The starting design is a 118-residue nanobody with no well-defined position on its target, a glutaredoxin family protein from Nevskia sp.

Starting nanobody: QVQLQESGGGLVQAGGSLRLSCAASGTTLSIRPAGWYRQAPGKERELVAGINSADSTVYADSVKSRFTISRDNAKNTVYLQMNSLKPEDTAVYYCAANLEGSGSDLYWGQGTQVTVSS

Target: MADTSALTLLSREGCGLCEEFHEAFAAACPDLLPRLTVADVDSRAGWAGRWGKVIPVLIDDHGTLLCETFFDEHRLRAALADGAGR

Modelled complex:
């Protein structure tokens, strides 16, 4: 279950930081890339209000913030370990 | 017209220090997230340091503890303090930033050369 949990990258069309984040994620975490979905931060008002000024934002399937703005593998893997409880 | 301008690059001996500056001009919009990227000849551009709008920072492992990113909102300027420089830090350094109110656009500076001699 935890290994198949969705990871969502909140993004926006034309977002240069989002492109850089995605490239860094794919290079560092090919093991996690199959779990990644890219979504438009503006598609939900709650996302846009909370994260629209700090995209890219990576969240789990519970909406928990995993990593934001700049890709940080250490922070991401620590957050995933905490969230999974293992 | 909005421009980011890097300064502070140059030639320095290994073990030395440089401070890079990145200032936004042609706008009253504040720099929100900003990052320093570098590209050495024949290599892909890499993030060196980033600071978001909440002042949270990130650093590449290769520069951790040696480089410090900071932001002065009053001057609308982002800095990269580079200490204990090594020849492998040689690259063109680029500032990139999103400006509050400009949507999702990422603005890039022209680049400033940093050369660290052994």
């Amino acid at each position: 279950m935890a290994d198949t949990s969705a990871l969502t990258l909140l993004s926006r069309e034309g977002c240069g930081l989002c492109e850089e984040f995605h490239e860094a994620f794919a290079a560092a975490c090919p093991d996690l890339l199959p779990r990644l979905t890219v979504a438009d931060v503006d598609s939900r008002a709650g996302w846009a209000g909370r994260w629209g000024k700090v995209i890219p934002v990576l969240i789990d399937d519970h909406g928990t913030l995993l990593c934001e703005t700049f890709f940080d593998e250490h922070r991401l893997r620590a957050a995933l370990a905490d969230g999974a409880g293992r | 017209q909005v421009q980011l301008q890097e300064s502070g690059g140059g030639l320095v001996q290994a073990g030395g220090s440089l401070r890079l500056s990145c200032a936004a001009s042609g706008t009253t919009l504040s720099i929100r997230p900003a990052g320093w990227y570098r590209q050495a000849p024949g290599k892909e551009r890499e993030l060196v340091a980033g600071i978001n709008s909440a002042d949270s920072t990130v650093y590449a492992d290769s520069v951790k503890s040696r480089f410090t990113i900071s932001r002065d909102n009053a001057k609308n300027t982002v800095y990269l303090q580079m200490n204990s420089l090594k020849p492998e830090d040689t690259a063109v350094y680029y500032c990139a930033a999103n400006l509050e109110g400009s949507g999702s656009d990422l603005y890039w500076g022209q680049g400033t050369q940093v050369t660290v001699s052994s």

Every structure and every effect on binding described here is a computed estimate, presumably reasonable but not measured. Residues are numbered sequentially along each chain, not by an antibody scheme. All mutations are in the binder, and each mutant is made from and compared with the running best, initially the starting design.

Is P33F+G35S+G50N predicted to strengthen or weaken the complex? To weaken it. CDR1 gains an aromatic ring and a hydroxyl, and CDR2 an amide. The binder has no reliable placement before or after, so contacts cannot explain the decline.

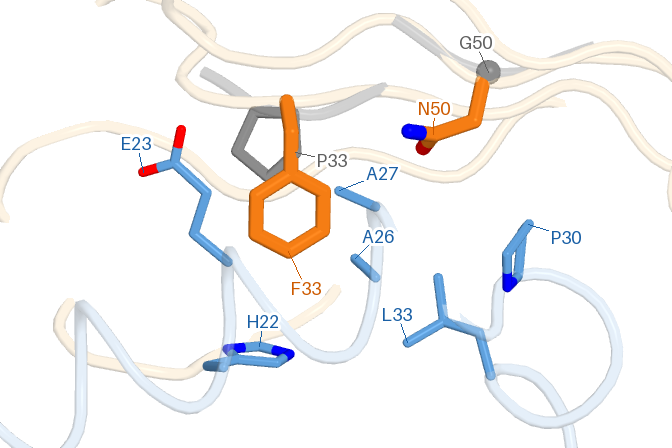
P33F and G50N near target H22, E23 and A26, with the old binder overlaid on the new pose, old side chains gray, new ones orange and target residues blue. These views use one predicted model apiece and draw its polar contacts as dashes; some don't hold up in repeat predictions, and the text doesn't count them.

Suppose someone swaps in P33T+N52D+E100R. Would that be an upgrade for predicted binding? No, a downgrade. Replacing the CDR1 proline, adding a negative charge to CDR2 and reversing a charge in CDR3 leave the binder unsettled.

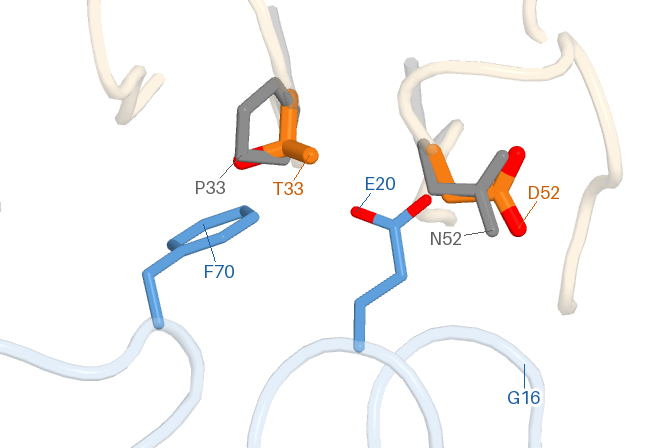
P33T and N52D near target G16, E20 and F70, with the old binder overlaid on the new pose.

What consequence does P33L+S56Y+V58I have for modelled binding? It becomes weaker. Larger, more hydrophobic side chains in CDR1 and CDR2 still yield no dependable interface to interpret.

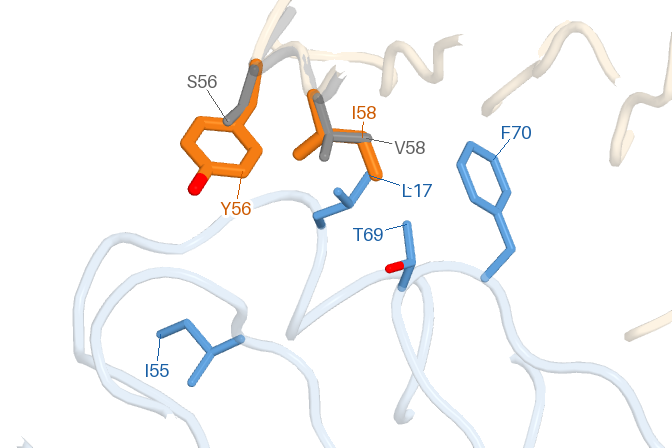
V58I and S56Y near target L17, T69 and F70, with the old binder overlaid on the new pose.

Is the G35A+G50R+L106G mutant expected to bind less or more avidly than the running best? Less avidly. Glycines in CDR1 and CDR2 acquire side chains while CDR3 loses a leucine, and the binder's position remains uncertain.

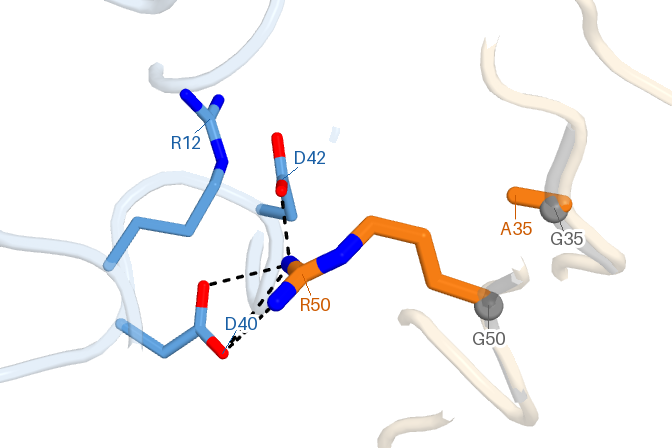
G50R and G35A near target R12, D40 and D42, with the old binder overlaid on the new pose.

Does S56R+G103T+L106R strengthen or weaken the modelled complex? It strengthens it, and this mutant becomes the running best. The binder now has a definite placement. In CDR2, R56 forms a salt bridge with target E68 and lies against target R75, despite their like charges. In CDR3, T103 meets target I55, while R106 rests on target L17 and pairs with target E20. Matching arginines to acidic residues plausibly anchors both loops, though no mutation can be credited alone.

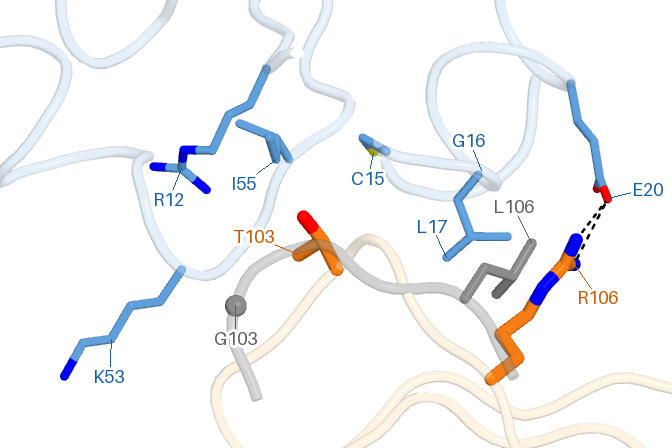
L106R and G103T with target L17, E20, K53 and I55.

Suppose S30R+S104V goes in next. Would predicted binding get an upgrade? Yes, and both mutations carry forward. In CDR3, S104 only grazes target G14 and G16, whereas V104 sits against G14, and binder T103 gains contact with target K53. Valine may cover the exposed backbone around a glycine better than serine does. Position 30 in CDR1 has no consistent target contact as either residue, but a contribution from it cannot be excluded.

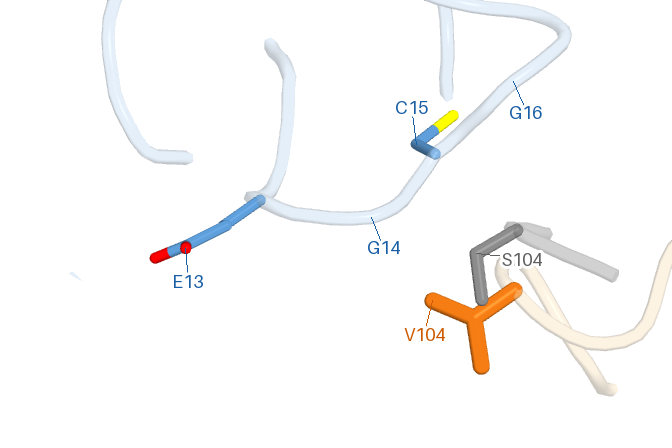
S104V with target E13, G14, C15 and G16.

What does A34V+G50V+V104Q do to computed binding? It becomes much weaker, and the binder loses its defined placement. A34 in CDR1 and G50 in CDR2 both skim target F70, so branched valines may crowd that area. Glutamine also replaces the valine lying against target G14, and these effects cannot be separated.

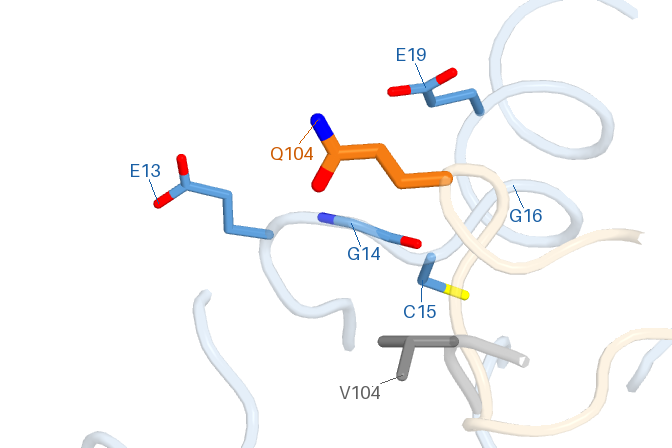
V104Q overlaid on the earlier pose, near target G14, G16 and E19.

Would you expect the I51P+G101R mutant to bind less or more avidly than the running best? Far less avidly, by prediction, with no reliable pose. Beforehand, I51 in CDR2 only brushes target F70, and G101 in CDR3 only brushes target K53. Proline may distort the backbone, and arginine may bring an unwelcome positive charge near that lysine.

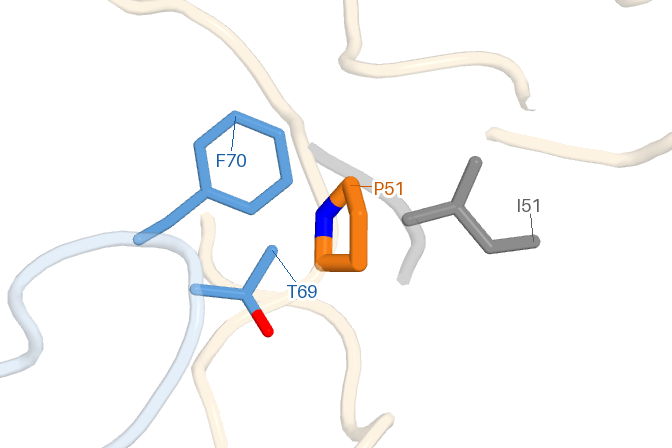
I51P overlaid on the earlier pose, near target T69 and F70.

Is N52D+R106S predicted to strengthen or weaken the complex? To weaken it greatly. In the running best, N52 in CDR2 touches and hydrogen-bonds to target T69, while R106 contacts target L17 and E20. The mutant has no settled position. Serine cannot supply the salt bridge to E20, and aspartate lacks asparagine's hydrogen-bond donor, so either change could be responsible.

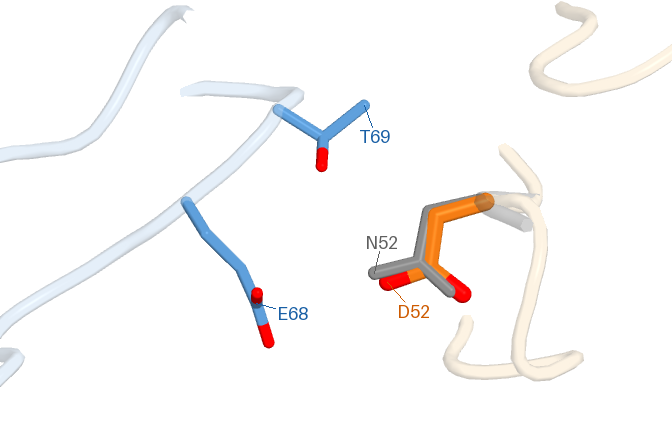
N52D overlaid on the earlier pose, near target E68 and T69.

Suppose someone swaps in P33D+T103S. Is that an upgrade for modelled binding? No, a large downgrade that leaves the placement uncertain. P33 in CDR1 sits among target L17, T69 and F70, a largely nonpolar patch where burying a carboxylate is probably costly. T103 hydrogen-bonds to target R12 and lies against target K53 and I55; serine keeps its hydroxyl but gives up its methyl group.

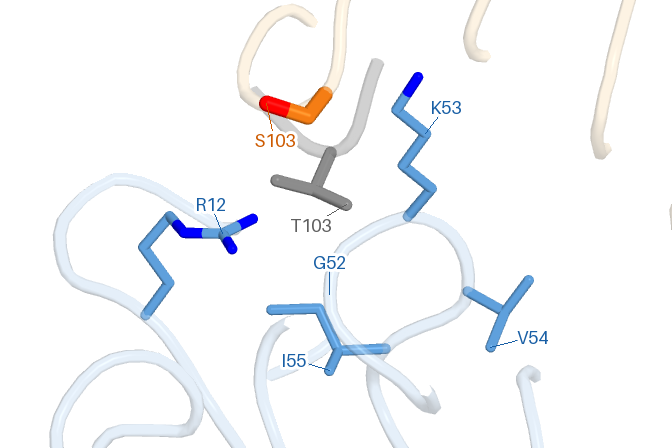
T103S overlaid on the earlier pose, near target R12, K53 and I55.

What consequence does P33A have for predicted binding? It becomes much stronger, making this the running best. Where proline contacts target L17, T69 and F70, alanine keeps only F70. Around it, however, binder R32 now lies against target V54 and hydrogen-bonds to the backbone of target I55, and binder N98 reaches target L17. Binder T103 lets go of target R12, K53 and I55. The smaller, less constrained alanine seems to let CDR1 settle so that its neighbor engages the target. A residue can thus touch less while the interface as a whole improves.

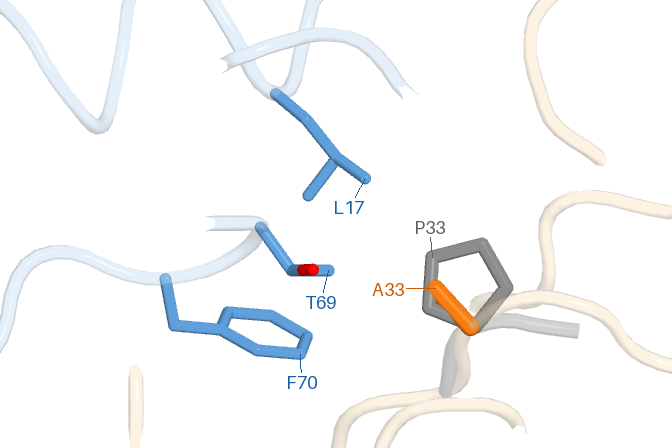
P33A with target L17, T69 and F70.

Is the G50R+D105G mutant predicted to bind less or more avidly than the running best? Far less avidly, and without a dependable pose. Arginine probably needs more room than G50 has beside target F70. In CDR3, glycine removes the aspartate that rests on target C15 and hydrogen-bonds to the backbone of target G16.

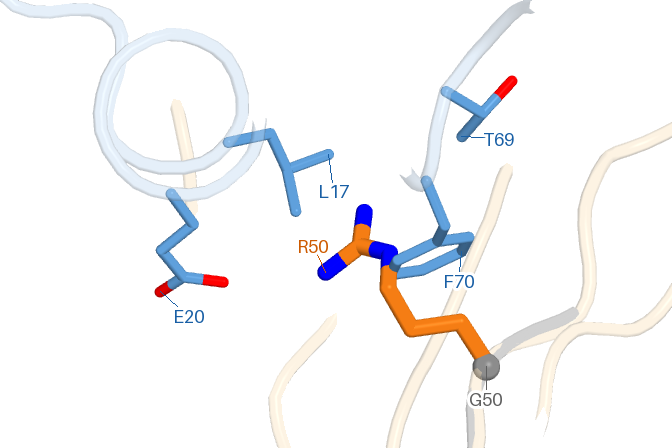
G50R overlaid on the earlier pose, near target L17, E20, T69 and F70.

Does A34G+N52A strengthen or weaken the computed complex? It weakens it. Position 34 skims target F70 either way. A52 contacts target T69 and F70 but cannot make asparagine's hydrogen bond to T69. Binder T103 recovers target R12, K53 and I55, while D105 releases target C15 and G16. The new contacts apparently do not repay the lost ones.

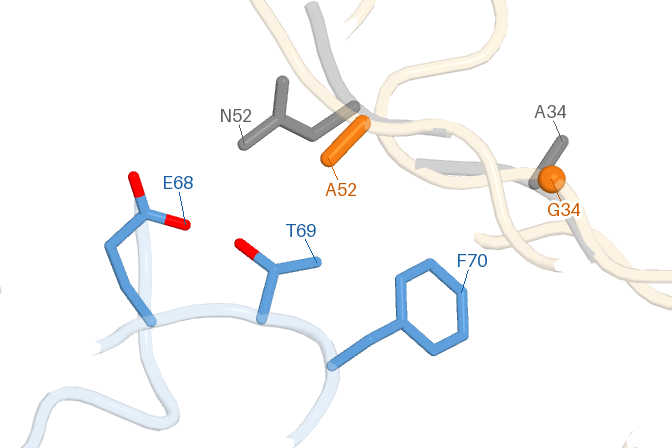
N52A and A34G with target E68, T69 and F70.

Suppose CDR2 receives I51M+N52F. Would that upgrade predicted binding? No, it is a steep downgrade, and the binder no longer sits in a definite place. Phenylalanine puts a bulky ring where N52 hydrogen-bonds to target T69, which may be the problem. Methionine replaces a residue with only glancing contact to target F70, but could disturb the loop itself.

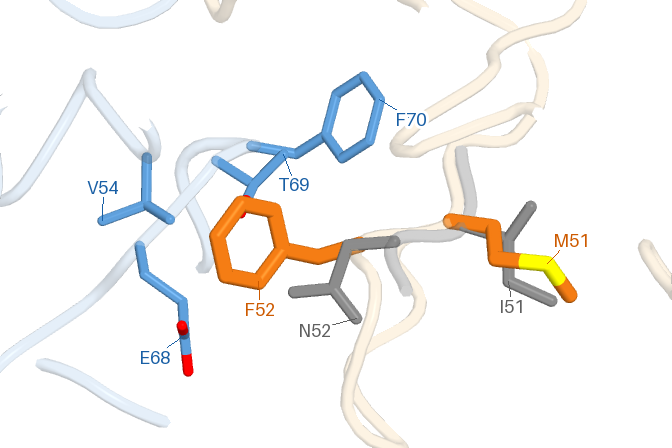
N52F and I51M overlaid on the earlier pose, near target V54, E68, T69 and F70.

What does R56I+R106L mean for modelled binding? It becomes much weaker. I56 hardly reaches target E68 and R75, and L106 lies against target G16 and L17, so both arginines' salt bridges are gone. Binder Y37 loses its hydrogen bond to target E20, and D105 its hold on target C15 and G16. Binder R45 pairs with E20 instead, and T103 regains target R12 and K53, without making up the difference. Hydrophobic contact appears a poor substitute for the original charge pairing.

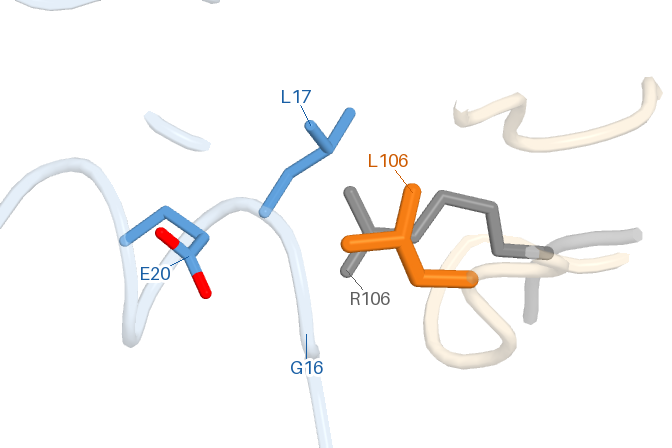
R106L with target G16, L17 and E20.

Can you tell whether the G50N mutant should bind less or more avidly than the running best? Far less avidly, according to the prediction. This mutation alone costs the binder its defined pose, although glycine only grazes target F70. Position 50 may need glycine's small size or backbone freedom, which also fits the poorer mutants carrying valine or arginine there.

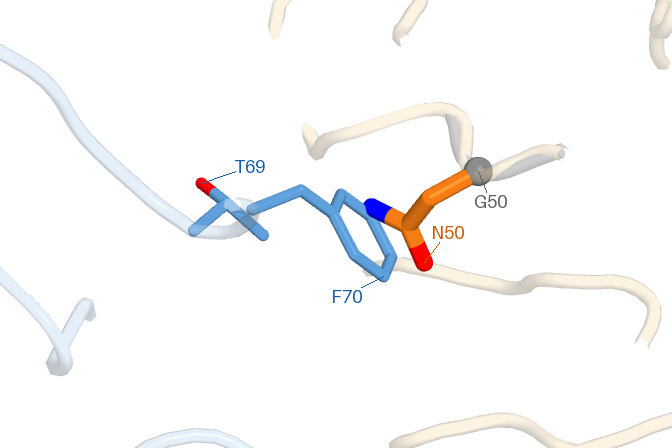
G50N overlaid on the earlier pose, near target T69 and F70.

Does I51V strengthen or weaken the predicted complex? It does neither to any clear degree, so the running best keeps I51. Both residues merely brush target F70, and valine preserves isoleucine's branched, nonpolar character, which probably explains the tolerance.

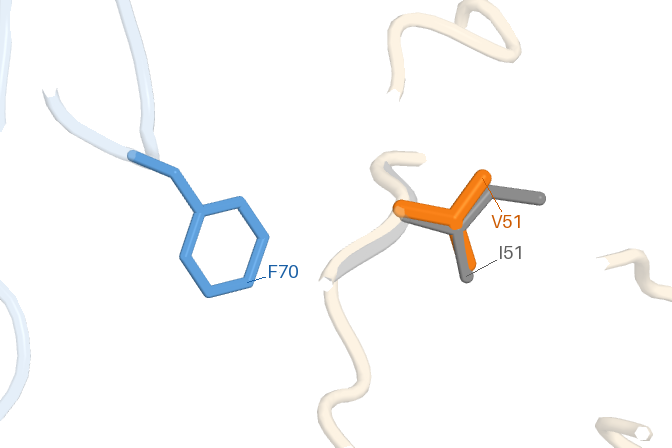
I51V with target F70.

Suppose someone swaps in R32I+R106I. Would that be an upgrade for computed binding? No, a large downgrade. R32 hydrogen-bonds to the backbone of target K53 and I55 and rests on target V54, whereas I32 makes no lasting contact. I106 touches target G16 and L17 but cannot pair with target E20. The binder shifts, separating its A33 from target F70 and its Y37 from target E20. Losing polar anchors in both CDR1 and CDR3 is a likely cause, though their shares are unknown.

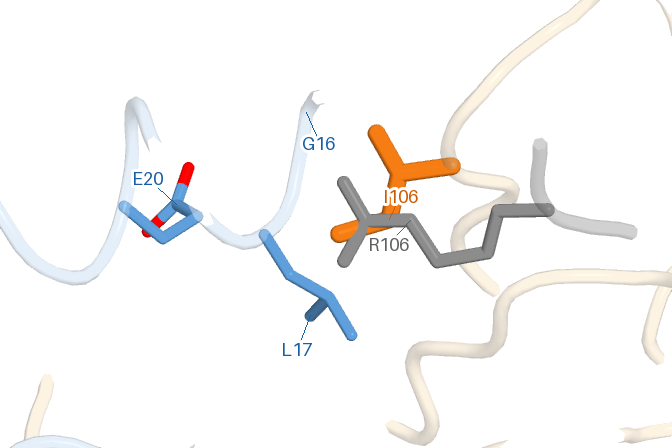
R106I with target G16, L17 and E20.

What consequence does R56Y have for predicted binding? It becomes weaker. Tyrosine still lies against target R75 and avoids the like-charge encounter, but gives up both the salt bridge and the close contact with target E68. Binder R106 gains contact with target L17. Engaging E68 appears to be worth more than relieving any repulsion from R75, consistent with the mutant carrying isoleucine here.

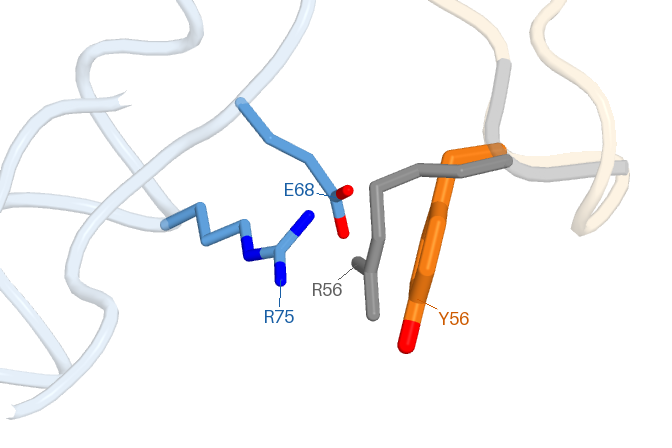
R56Y with target E68 and R75.

The best design overall is S30R+P33A+S56R+G103T+S104V+L106R. It is predicted to bind far better than the start, through a well-defined interface.

Its sequence: QVQLQESGGGLVQAGGSLRLSCAASGTTLRIRAAGWYRQAPGKERELVAGINSADRTVYADSVKSRFTISRDNAKNTVYLQMNSLKPEDTAVYYCAANLEGSTVDRYWGQGTQVTVSS

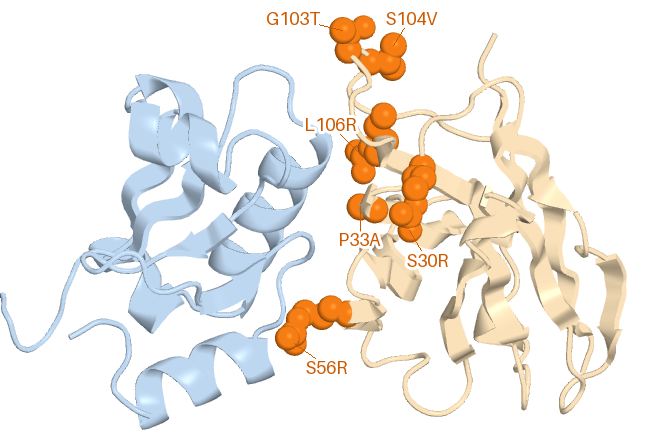
The whole final complex, with the target pale blue, the binder pale orange and side chains that differ from the start as orange spheres.

Against this target, the predictions favor polar anchors around a nonpolar patch. Arginines at binder positions 56 and 106 pair with target E68 and E20, and arginine at 32 grips the backbone of target K53 and I55. Of these, only position 56 is tested alone. Hydrogen bonds also run from binder N52 to target T69, from D105 to the backbone of target G16, and from framework Y37 to target E20. Binder A33, L47 and V58 cover target F70, while binder N98 meets target L17.

Near target F70, the predictions favor small residues: alanine over proline at 33, and glycine at 50. Position 51 accepts isoleucine or valine. R30, T103 and V104 come along in improved mutants but are not among the final interface's main contacts. The changes to avoid are a side chain at 50 and tyrosine at 56 and, judging from combined mutations, aspartate at 33, proline at 51, loss of N52 or D105, and hydrophobic replacements for the anchoring arginines.